Sequence changes in a nanobody designed against a PIN domain nuclease

The target was a PIN domain nuclease from Lentisphaerota.

Target sequence: MILLDTCALLWLDSNRELFSIETLDLLNRYSDALAVSPVTFMEIGIKAKKGRLELPIAFDKWTDEICSQYSLTILPVTKSIAVYTAELPEIHRDPFDRIIIATAAINNMKIVTADKIFTEYKNIKVIW

Starting nanobody, numbered sequentially along the chain: EVQLVESGGGLVQAGGSLRLSCVASGITIINQKLAWYRQPPGNERDWVATINGDKTTYADSVKGRFTVSRDNAKNTLYLQMNSLEPEDTATYYCWDGQKNIWGQGTLVTVSS

Predicted complex (target, then binder):
Amino acid sequence: MILLDTCALLWLDSNRELFSIETLDLLNRYSDALAVSPVTFMEIGIKAKKGRLELPIAFDKWTDEICSQYSLTILPVTKSIAVYTAELPEIHRDPFDRIIIATAAINNMKIVTADKIFTEYKNIKVIW
Amino acid sequence: EVQLVESGGGLVQAGGSLRLSCVASGITIINQKLAWYRQPPGNERDWVATINGDKTTYADSVKGRFTVSRDNAKNTLYLQMNSLEPEDTATYYCWDGQKNIWGQGTLVTVSS
């Protein structure tokens, strides 16, 4: 199973040309094994409310569409993930991204992200 | 100029069928994420179906009754609607997800 960060999900949905050919091919091969953290939806909803992201339908309906369209597995923020998040080195300061990093580490998953700061964490495997 | 133009809407009895078309100009649809949305009278817009690459997906309310397809040679997106119900009454819009471009809509009315 492959974890997407917020940007990777948005690019998969609307800007697939921004992926390398190799990354897009990987996403197609794992098309039934894609996962996100619920904090990705919090981040998207906040951006949409601030007018920094335009969605085709109301945000709550859009989340249902996206989960169905990509067969997404939603990985909950467990106690173990929360503890891991708090203990992460202060390399990345964004709480949402730290939760996504912790989710990948606890679930032993590869993560698709364009954010090079993620590569500074030794316990996760980044794809881009 | 990039445009999407829907057609094929109309009045149909419950249990009937319609095929909607969305003709694109100014872009090719081959590599586009394309979708159908609908807006019932007095209600918010809802997702109907998406085609992205070779993958099609459907809202639960239309699954098994509606089929989205495309004809790359005609640069046209289709929505085949079978077993129509009065709750399918809406203005149907096609949408290009990469360009964020909407068609003008075509009205479908399903009478009981």

Every structure and binding outcome here comes from computation, not experiment.

Mutant T57N showed a large loss in predicted affinity against the starting design. In the nanobody's CDR2, T57 had rested against target helix residue Q69, and with asparagine no reliable complex emerged. Threonine's methyl group may have supplied a fit that the more polar amide could not.

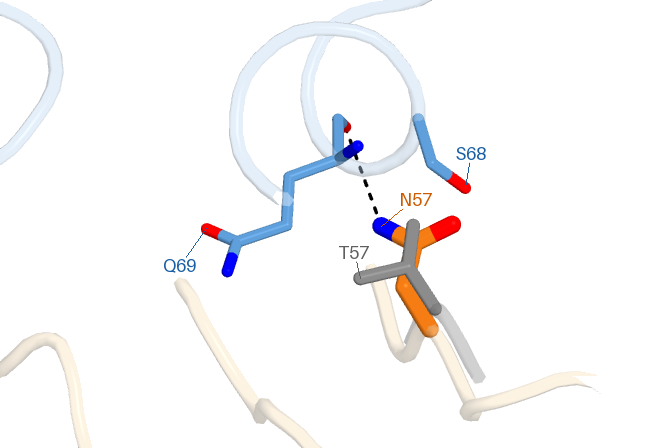
T57N near target S68 and Q69, with the old side chain gray, the new one orange and target residues blue. In every panel, a dashed line is a polar contact in that particular model; only those that persist from model to model count as bonds in the text.

When G97P and N100S were introduced into CDR3, the modelled complex was weaker. G97 had grazed target S14, and N100 had hydrogen-bonded to target E54. The mutant could not be placed with confidence. Proline may have strained the loop, or serine fallen short of E54.

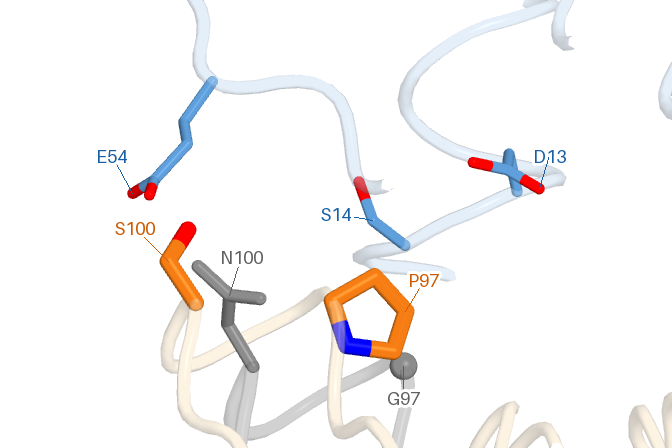
G97P and N100S with target D13, S14 and E54.

In predicted binding, T50D with W95A was a long step backward. The nanobody's T50 (CDR2) had leaned on target Q69, and its W95 (CDR3) on target loop residue P56. The binding mode became uncertain. Alanine gave up a ring suited to stacking on proline, while aspartate may have been repelled by target E65.

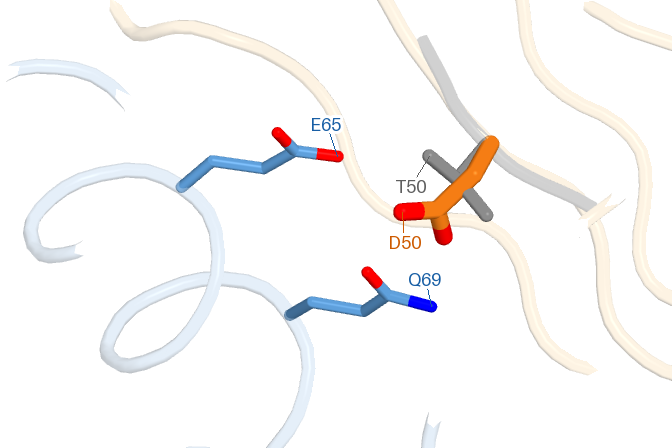
T50D overlaid on the earlier pose, with target E65 and Q69.

T50V with W95Q appeared to impair modelled binding severely, again leaving no dependable pose. Valine kept threonine's shape beside target Q69 but lacked its hydroxyl, and glutamine offered target P56 no aromatic face. Losing tryptophan was a plausible common cause, though neither mutant isolated it.

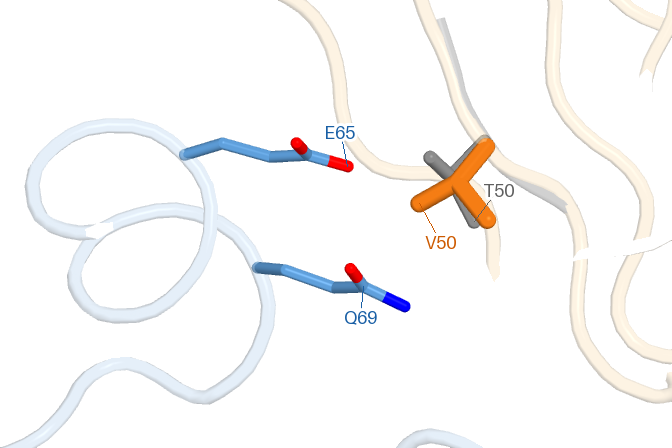
T50V overlaid on the earlier pose, with target E65 and Q69.

The mutant carrying N52L, G53E and Q98H gained predicted affinity and became the current lead. In CDR2, N52 had only skimmed target L12, R16, Q69 and Y70, whereas leucine settled against R16, whose long stem can suit a hydrophobic neighbor. Binder E53 brushed target N28, where glycine had made no lasting contact. In CDR3, light contacts shifted from target S14 and R16 with glutamine to S14, N15 and E17 with histidine. The credit could not be divided among them.

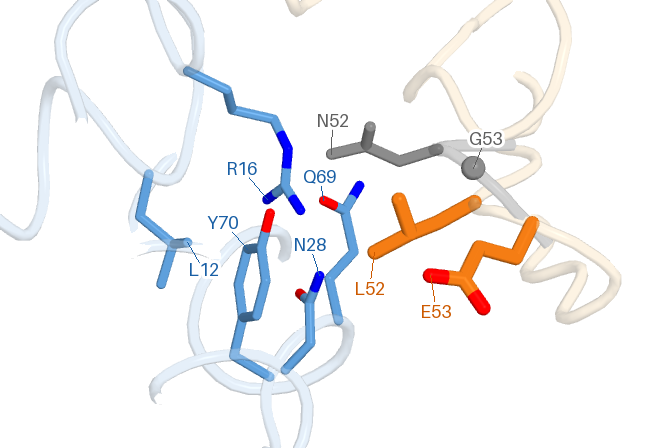
N52L and G53E with target L12, R16, N28, Q69 and Y70.

With T50G and K99I introduced, the predicted complex was much weaker than the current lead's, and its geometry was unresolved. Binder T50 had both touched and hydrogen-bonded to target Q69, which glycine had no side chain to do. K99 in CDR3 had lacked a regular partner, so suspicion fell more on T50G.

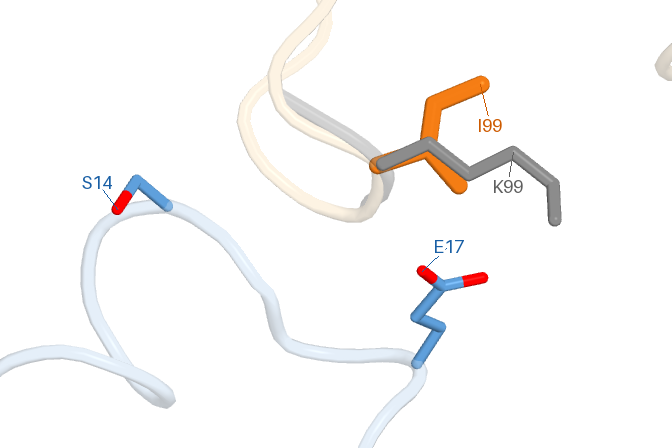
K99I overlaid on the earlier pose, with target S14 and E17.

K33H with K55L was a major setback in computed binding, with no trustworthy pose. K33 in CDR1 had formed a salt bridge with target D13 and a hydrogen bond to Q69, while K55 in CDR2 had bonded to the Q69 backbone. Shorter, mostly neutral histidine and nonpolar leucine were probably poor stand-ins for those charged tips.

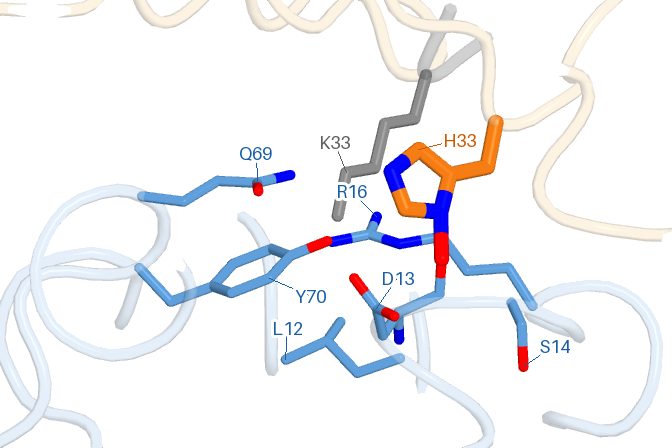
K33H with target L12, D13, S14, R16, Q69 and Y70.

N100D appeared to harm predicted binding badly, leaving the nanobody's placement in doubt. Binder N100 had no persistent contact in the current lead, so no lost bond explained this. The new negative charge may have been unwelcome near a target surface bearing D13, E17 and E54.

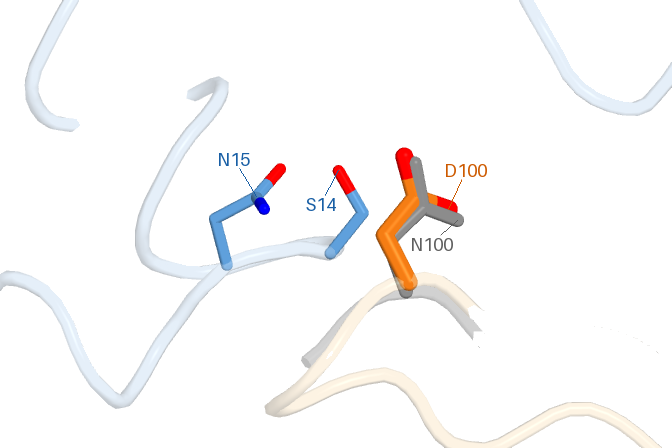
N100D overlaid on the earlier pose, with target S14 and N15.

The combination of L52I, T57I and H98F lost predicted affinity. Binder I52 still lay against target R16, I57 pressed on Q69 where threonine had only grazed it in this lead, and F98 covered D13, S14 and R16 in place of histidine's light contacts. The contacts did not explain the loss, although covering polar groups with nonpolar ones can be costly.

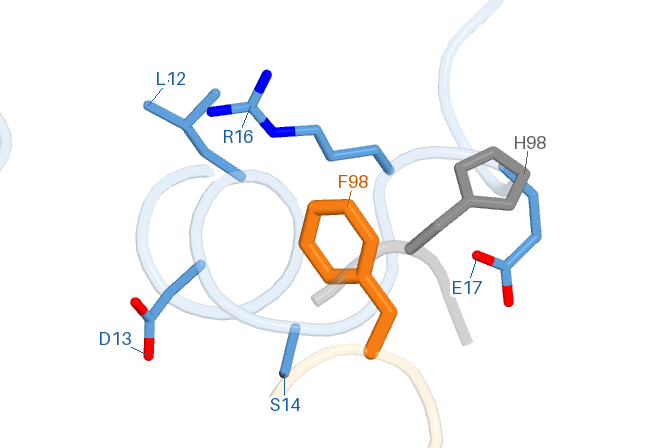
H98F with target L12, D13, S14, R16 and E17.

When T57I and G97L were introduced, the modelled complex was far weaker and had no convincing pose. The original binder residues had lightly touched target Q69 and S14, respectively. Since I57 had allowed a defined complex in the previous mutant, crowding by L97 seemed the likelier problem.

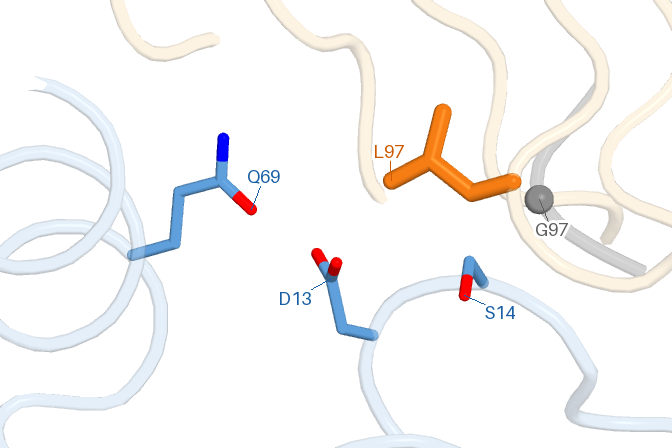
G97L overlaid on the earlier pose, with target D13, S14 and Q69.

In predicted binding, G97S was an improvement, and it joined the current lead. Where glycine had merely brushed target S14, serine hydrogen-bonded to the backbone of target D13, and binder H98 gained a hydrogen bond to target E17. A small polar side chain apparently fitted where proline and leucine may not have.

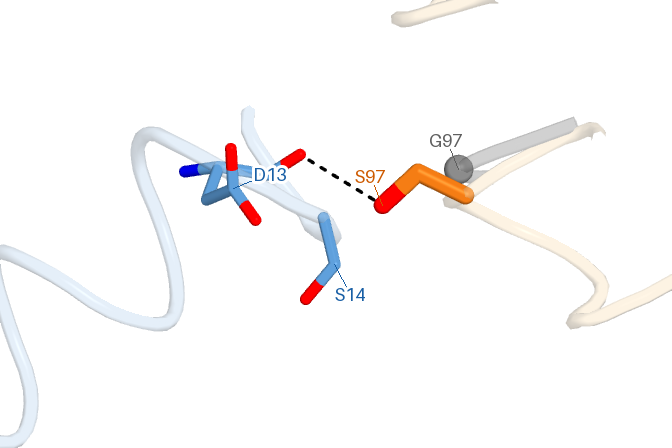
G97S with target D13 and S14, the old binder overlaid on the new pose.

I30E with N31L appeared to weaken modelled binding sharply. In CDR1, position 30 stayed clear of the target and position 31 only skimmed target R16, before and after. Elsewhere, framework E44 lost a salt bridge to target K61. The local contacts offered no explanation, though an altered loop might have shifted the nanobody.

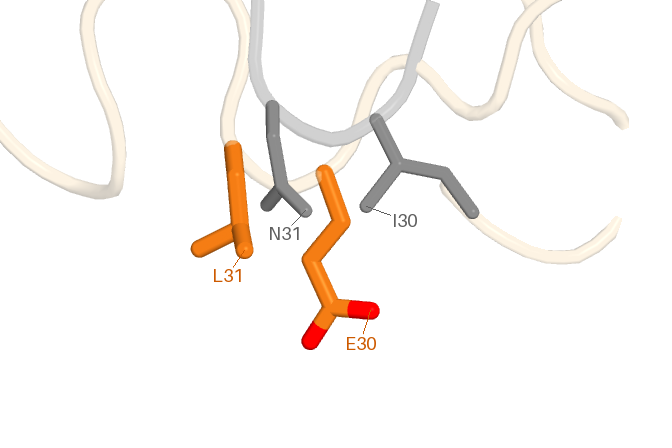
N31L and I30E, with no target residue close enough to be drawn.

Mutant Q32Y suffered a large drop in predicted affinity. The glutamine in CDR1 had made no consistent contact, and tyrosine only just reached target E17. That hardly accounted for the drop, but the bulky ring may have disturbed the loop carrying binder K33.

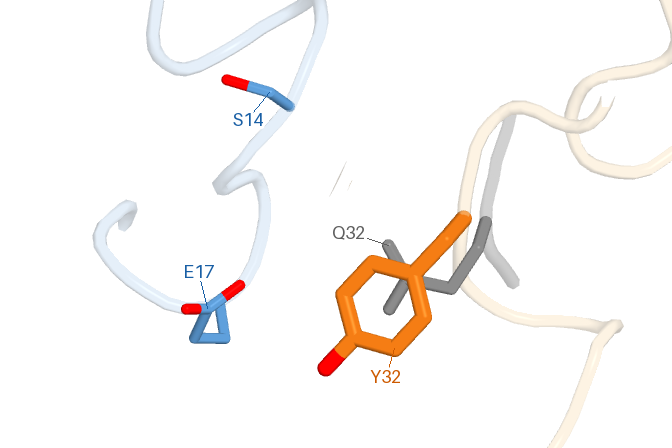
Q32Y with target S14 and E17.

With N31L, Q32Y and T57N together, the predicted complex was much weaker and could not be reliably positioned. Binder N31 had grazed target R16, Q32 had been unengaged, and T57 had sat against Q69 and hydrogen-bonded to it in this lead. Q32Y and T57N had each been damaging alone, so both probably contributed.

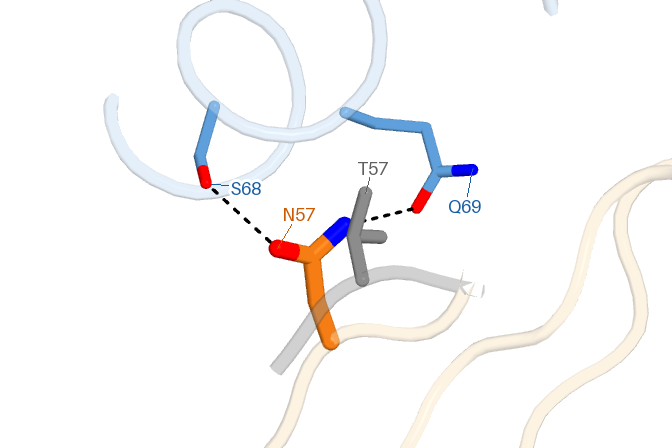
T57N with target S68 and Q69.

L34I with N100K was a step forward in predicted binding, and both entered the current lead. Position 34 in CDR1 stayed out of contact. Binder N100 had hydrogen-bonded to target E54 in the preceding lead, whereas lysine bonded to S14, and binder E53 gained a hydrogen bond to target N28. A positive charge suiting this acidic area would fit the N100D result, but L34I may also have helped.

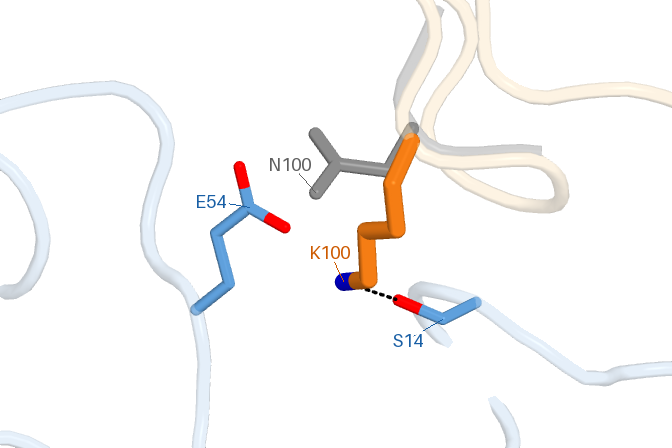
N100K with target S14 and E54.

L52F, E53D and Y58K, all in CDR2, appeared to impair modelled binding. Phenylalanine kept leucine's contacts with target R16 and Y70 and also met D13. Aspartate preserved glutamate's salt bridge with target R16 but lost the hydrogen bond to N28, probably through shorter reach. Position 58 only brushed target S68 either way. The lost bond, or a ring crowding D13, could have been responsible.

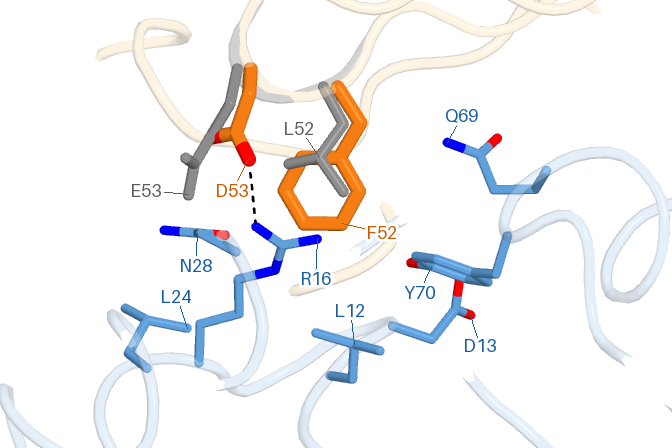
L52F and E53D with target L12, D13, R16, L24, N28, Q69 and Y70.

The best design overall carried L34I, N52L, G53E, G97S, Q98H and N100K. It was predicted to bind far better than the starting nanobody, with a confidently modelled interface.

Final sequence: EVQLVESGGGLVQAGGSLRLSCVASGITIINQKIAWYRQPPGNERDWVATILEDKTTYADSVKGRFTVSRDNAKNTLYLQMNSLEPEDTATYYCWDSHKKIWGQGTLVTVSS

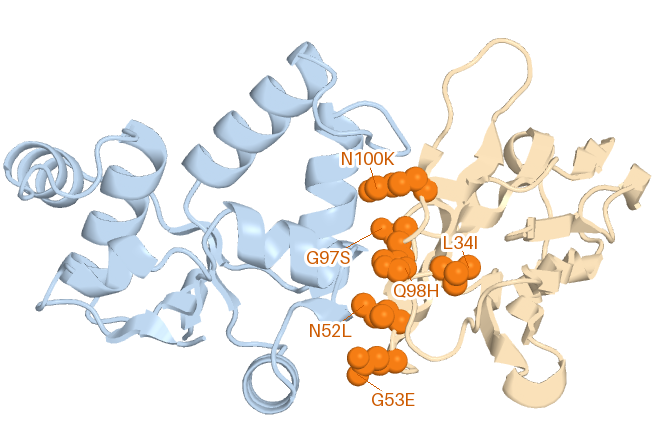
The final complex, with the target pale blue, the binder pale orange and side chains that differ from the start as orange spheres.

The predictions favored a binder that covered target P56 with aromatic rings (Y37, W95 and W102) and laid W47 against target E65 and S68. They favored complementary charges too: binder K33 met target D13 and E65, binder E44 and D46 met K61, and binder E53 met R16 while reaching N28. Target Q69 was best served by threonines at 50 and 57, with K55 bonding to its backbone, and target R16 and Y70 by leucine at 52. Around target D13, S14 and E17, the preferred side chains were hydrogen bonders: a small serine at 97, histidine at 98 and lysine at 100.

The clearest things to avoid, each predicted to be harmful alone, were asparagine at binder position 57, tyrosine at 32 and aspartate at 100. Evidence from combined substitutions also argued, less firmly, against replacing K33, T50, K55 or W95, putting proline or leucine at 97, shortening E53, or altering positions 30 and 31.